Client: The target is a DUF4287 domain-containing protein from Alphaproteobacteria: MPLDLNYLPGIEKKTGKTTKDFVALAVAKGLGDPTIKPGVRIAWLKQDFGLGHGHAMFMAHAIRDALLEGN

The starting design is a 77-residue minibinder: SLEEKLARIFREVSDKMKEVGSDDNDEAAIESIIYFYEDGNEDAEEEYEEFLDDVKDNEKKVEILKELRVKLKKVLQ

How does it sit?

Consultant: Binder helix 2 lies across target L3, Y7 and the stretch from G52 to D65, while helix 3 meets target K37, P38 and H53. All structures and binding effects here, however plausible, are computed rather than measured.

Client: Each round mutates the parent sequence, the best binder so far. What does Y35S/N41D do?

Consultant: By the model, binding is about as likely as before, so the parent stays. On helix 2, serine gives up tyrosine's contact with target L3 and hydrogen bond to target D65. In a binder loop, D41 gains a salt bridge to target R64, possibly offsetting that loss.

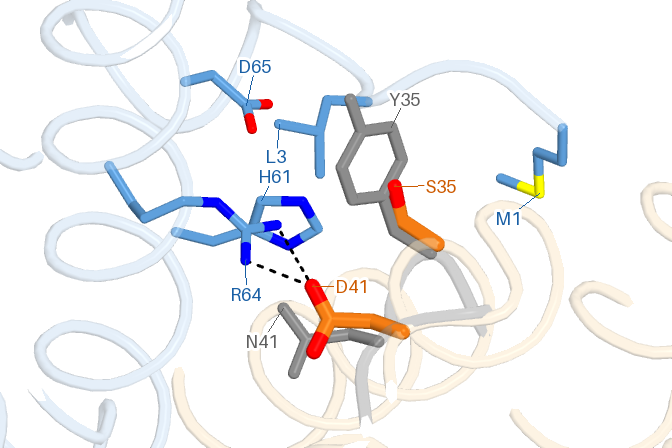
Y35S/N41D near target L3, H61, R64 and D65, with old side chains gray, new ones orange and target residues blue. The close-ups each come from a single predicted structure, whose polar contacts are dashed; the description keeps to bonds found in a majority of the models.

Client: And D24W/N41Q?

Consultant: That design is far less likely to bind, by the model. D24, on helix 2, touches target Y7 and hydrogen-bonds to target H55. Tryptophan may be too bulky there, but the mutant cannot be placed reliably, and neither mutation is isolated.

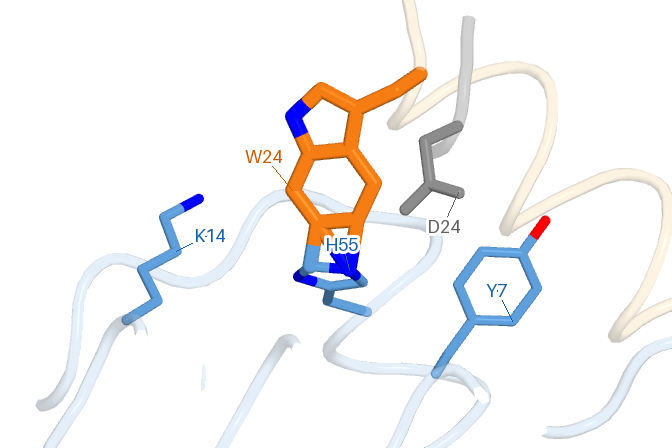
D24W beside target Y7, K14 and H55.

Client: What about E46R/F51Y, on helix 3?

Consultant: The predicted chance of binding hardly moves. Arginine loses glutamate's salt bridge to target K37, while tyrosine keeps contact with target H53 and adds target M57. The effects may cancel.

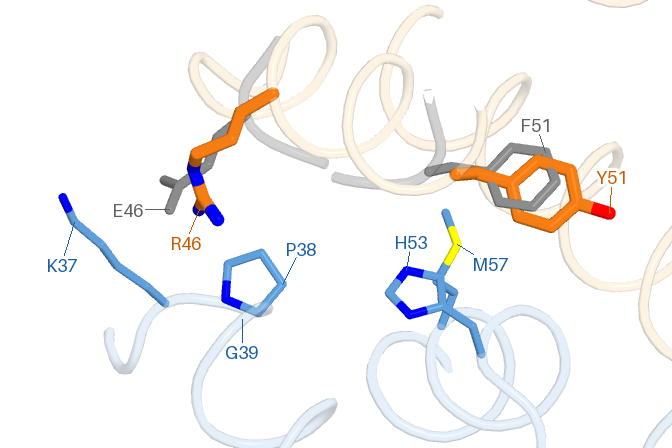
E46R/F51Y near target K37, H53 and M57.

Client: And E3D, on helix 1?

Consultant: The model finds binding about equally likely. Glutamate only grazes target M1 and P2; aspartate hydrogen-bonds to that methionine's backbone. A bond to a potentially mobile chain end may be worth little.

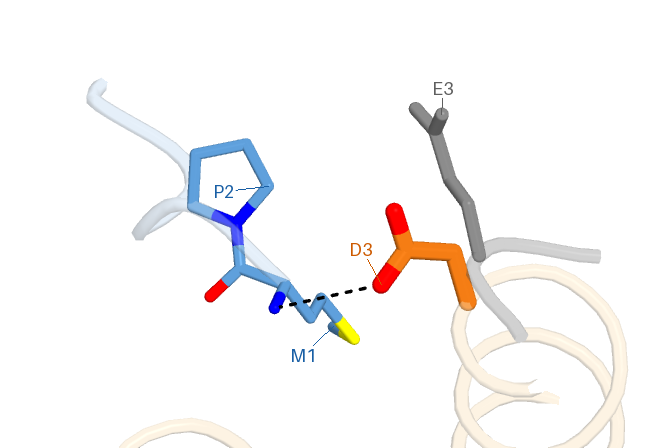
E3D beside target M1 and P2.

Client: How does E31L fare, on helix 2?

Consultant: It is more likely to bind, by the model, and becomes the parent sequence. Leucine gives up a backbone hydrogen bond to target D4, keeps target L3, Y7 and F58, and adds target L5. These largely hydrophobic neighbours probably suit it better than a charged group, although binder D39 loses its salt bridge to target R64.

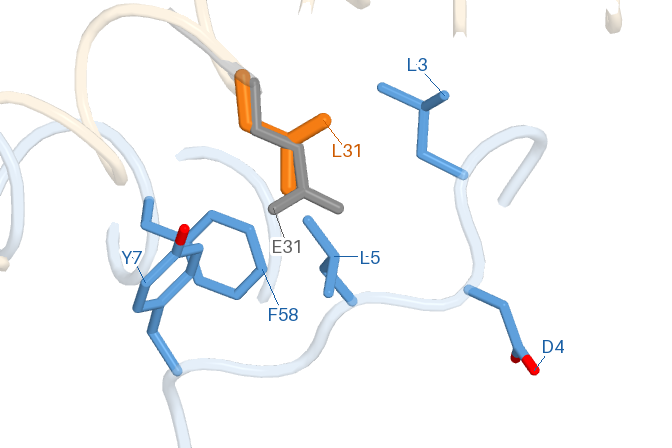
E31L among target L3, D4, L5, Y7 and F58.

Client: What about A28V, one turn earlier?

Consultant: Binding becomes less likely in the model, so alanine stays. Valine retains alanine's contacts with target Y7, G54 and H55 and adds target F58. The contacts don't explain the decline; perhaps a branched side chain fits this helical position poorly.

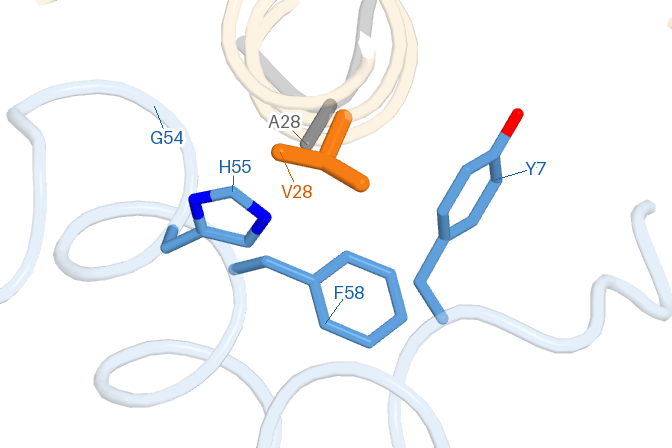
A28V against target Y7, G54, H55 and F58.

Client: And A7M, on helix 1?

Consultant: The predicted likelihood is essentially unchanged. Methionine rests against target L3, which alanine scarcely reaches, and binder D39 regains its salt bridge, without evident benefit.

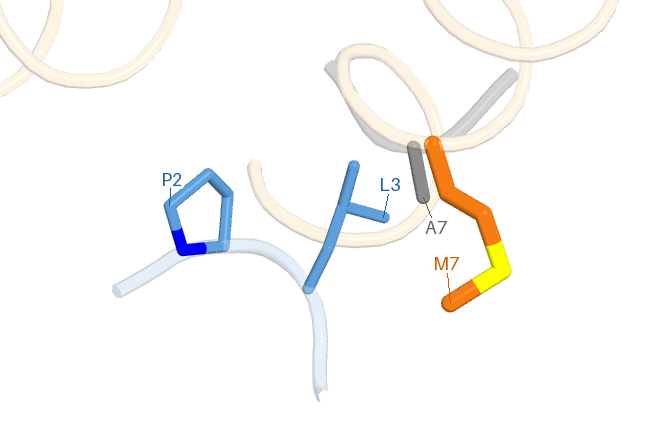
A7M near target P2 and L3.

Client: What does E3W do?

Consultant: It leaves the modelled odds of binding level. Tryptophan exchanges glutamate's contact with target P2 for target M1 and L3. Since aspartate also makes little difference, this position seems tolerant.

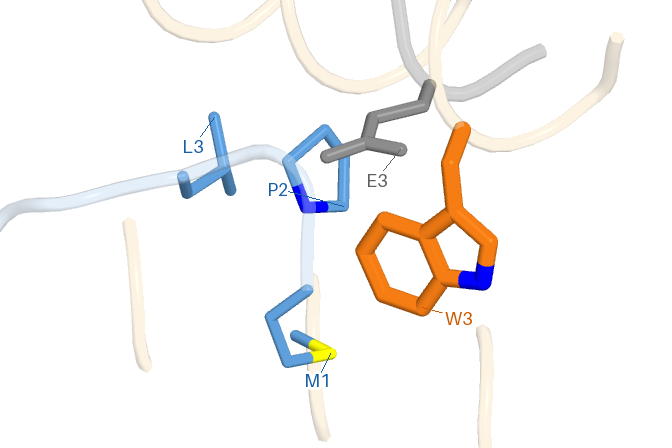
E3W beside target M1, P2 and L3.

Client: How about N25D/S32T, both on helix 2?

Consultant: The model makes this design far more likely to bind, and both mutations carry forward. Like asparagine, D25 hydrogen-bonds to the backbone of target G54 and H55, and it adds that of target H53. These residues begin a helix, where exposed backbone NH groups generally welcome a negative charge. T32, with its extra methyl, nestles against target M57, F58 and H61, whereas serine touches the methionine and hydrogen-bonds to the phenylalanine's backbone. Either mutation, or both, could be responsible.

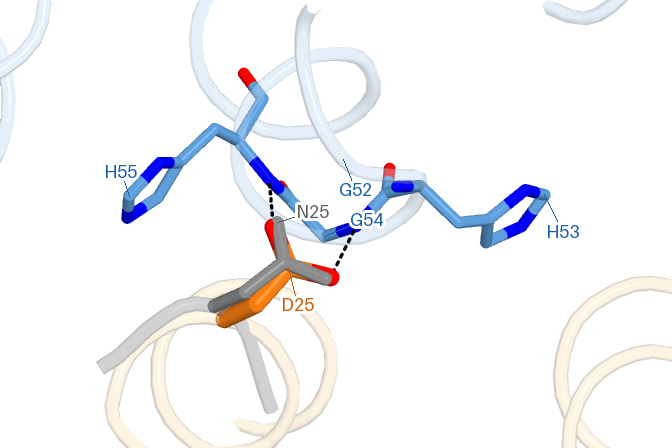
N25D beside target G52, H53, G54 and H55.

Client: And E47F/E50L, on helix 3?

Consultant: Binding is predicted to be far less likely. Phenylalanine keeps target P38 and reaches target I42 and M57, but forfeits glutamate's hydrogen bond to the backbone of target G39. Binder position 50 stays peripheral, and binder E46 loses its salt bridge to target K37. The polar losses may outweigh the added packing.

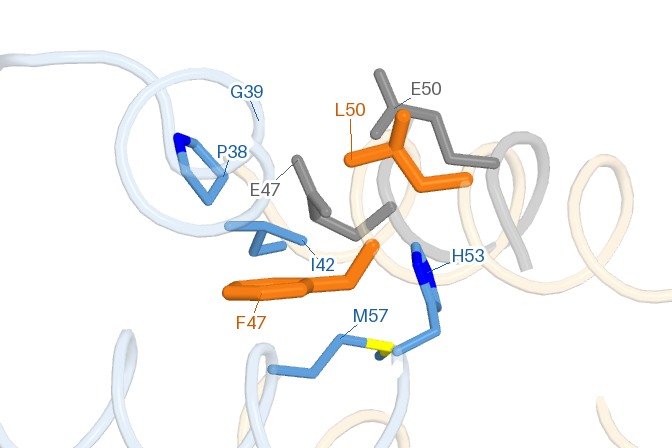
E47F/E50L near target P38, G39, I42, H53 and M57.

Client: What happens with D24E/T32A?

Consultant: It is about as likely to bind as the parent, by the model, and is not kept. E24 preserves the hydrogen bond to target H55. A32 still meets target M57 and F58 but loses target H61. This hints that threonine is dispensable, though E24 could be compensating.

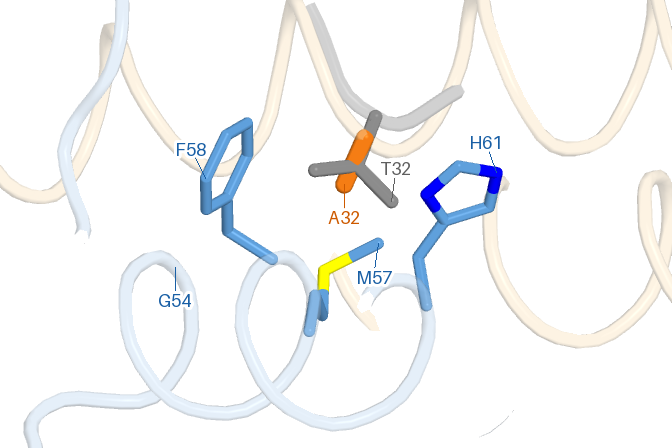
T32A near target M57, F58 and H61.

Client: And D54H, on helix 3?

Consultant: The model sees no real shift in the chance of binding. Either side chain leans against target H53, suggesting that this contact needs no negative charge.

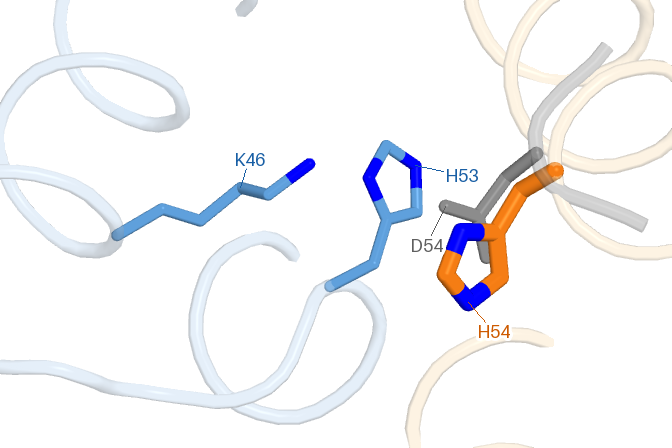
D54H near target K46 and H53.

Client: What about D39F/F51M?

Consultant: This pair is far less likely to bind, by the model. On helix 2, D39 only brushes target H61, and phenylalanine finds no lasting partner. M51 largely loses the old ring's contact with target H53. An exposed hydrophobic group, lost packing or both may be the cost.

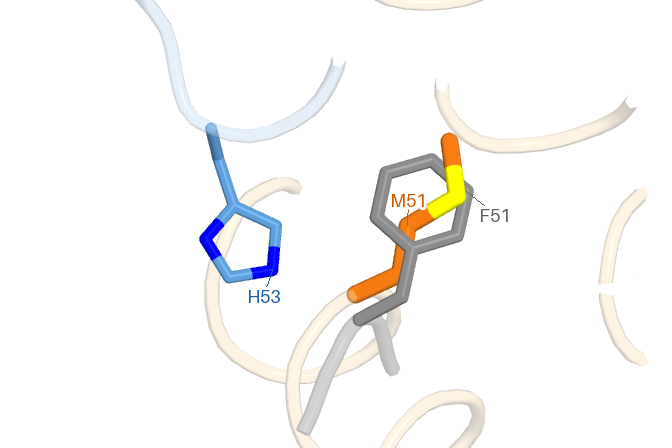
F51M beside target H53.

Client: What does E47F do alone?

Consultant: It makes predicted binding far less likely. Again the hydrogen bond to target G39 gives way to contacts with target I42 and M57, and binder E46 loses its salt bridge. So the damage occurs even without E50L.

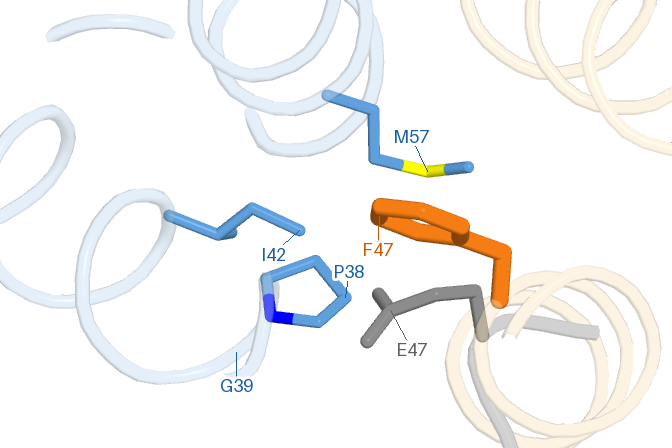
E47F among target P38, G39, I42 and M57.

Client: And E27H/F36L, on helix 2?

Consultant: By the model, binding is more likely, and this becomes the parent sequence. H27 stays against target Y7 without glutamate's hydrogen bond; L36 keeps target H61 but releases target P38. Elsewhere, binder L6 and F10 gain contacts with target L3 and Y7 respectively, and binder E47 now hydrogen-bonds to target H61. The benefit may come from this resettling, and neither mutation can be credited alone.

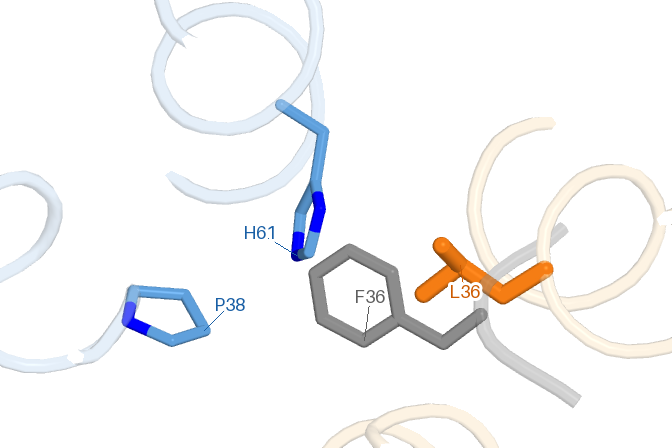
F36L near target P38 and H61.

Client: How does D24L/E47F compare?

Consultant: Its modelled chance of binding is far lower. Leucine loses aspartate's hydrogen bonds to target Y7, H55 and the backbone of target G10. Phenylalanine trades the bond to target H61 for contact with target P38, I42 and M57. Both remove polar links, so leucine's own share is unclear.

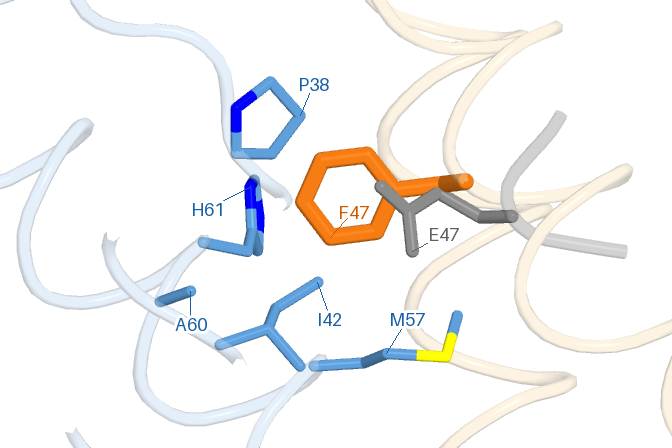
E47F near target P38, I42, M57 and H61.

Client: What about D25E/E50M?

Consultant: The model rates it far less likely to bind. E25 keeps the backbone bonds to target G54 and H55 and adds a salt bridge to target K14, while M50 makes fuller contact with target H53. However, binder F10 loses target Y7, and binder D24 loses its hydrogen bonds to that tyrosine. The longer glutamate may displace its neighbours, though methionine could contribute.

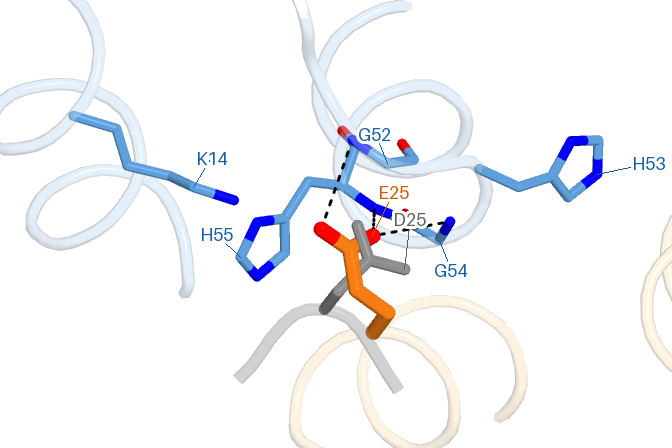
D25E near target K14, G52, G54 and H55.

Client: And E47F/D54H?

Consultant: Here too, predicted binding is far less likely. F47 swaps the hydrogen bond to target H61 for hydrophobic contacts, while H54 remains against target H53. Their separate rounds on the previous parent point to E47F as the cause.

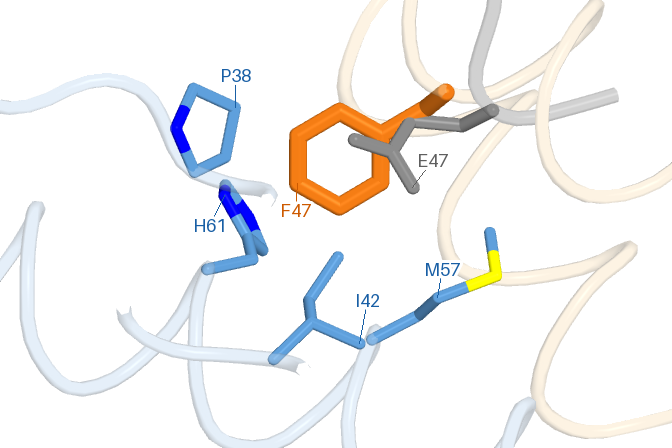
E47F beside target P38, I42, M57 and H61.

Client: Which design is best overall?

Consultant: The one carrying N25D/E27H/E31L/S32T/F36L. By the model, it is far more likely to bind than the start, with a confidently predicted interface: SLEEKLARIFREVSDKMKEVGSDDDDHAAILTIIYLYEDGNEDAEEEYEEFLDDVKDNEKKVEILKELRVKLKKVLQ

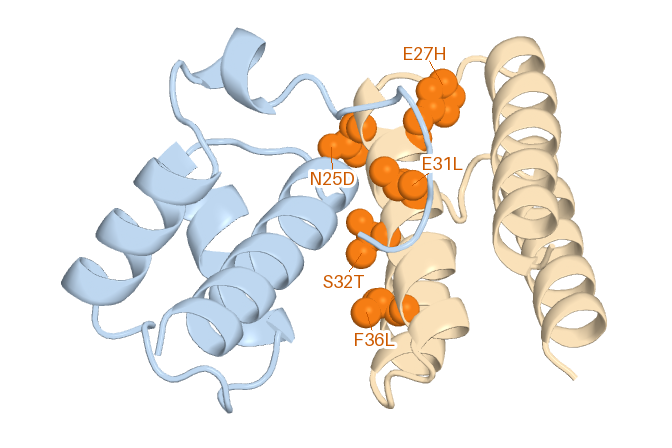
The final complex, with the target pale blue, the binder pale orange and side chains that differ from the start as orange spheres.

Client: So what does this target want from a binder?

Consultant: The predictions favor a helix with a hydrophobic middle and polar anchors. On helix 2, L31 meets target Y7 and F58, T32 and I33 cover target M57, and L36 meets target H61. Position 28 does better with alanine than valine. Near that helix's start, D24 hydrogen-bonds to target Y7 and H55, while the short, acidic D25 engages the backbone of target G54 and H55. On helix 3, E47 supplies a hydrogen bond to target H61. The gains from D25 with T32, and H27 with L36, are supported only as pairs.

Binder positions 3, 7 and 54 tolerate the substitutions tried. The predictions disfavor phenylalanine at 47 most clearly and, on paired evidence, large hydrophobic residues at 24, D25E/E50M and D39F/F51M. They favor hydrophobic side chains where the surroundings are already hydrophobic, provided those polar anchors stay intact.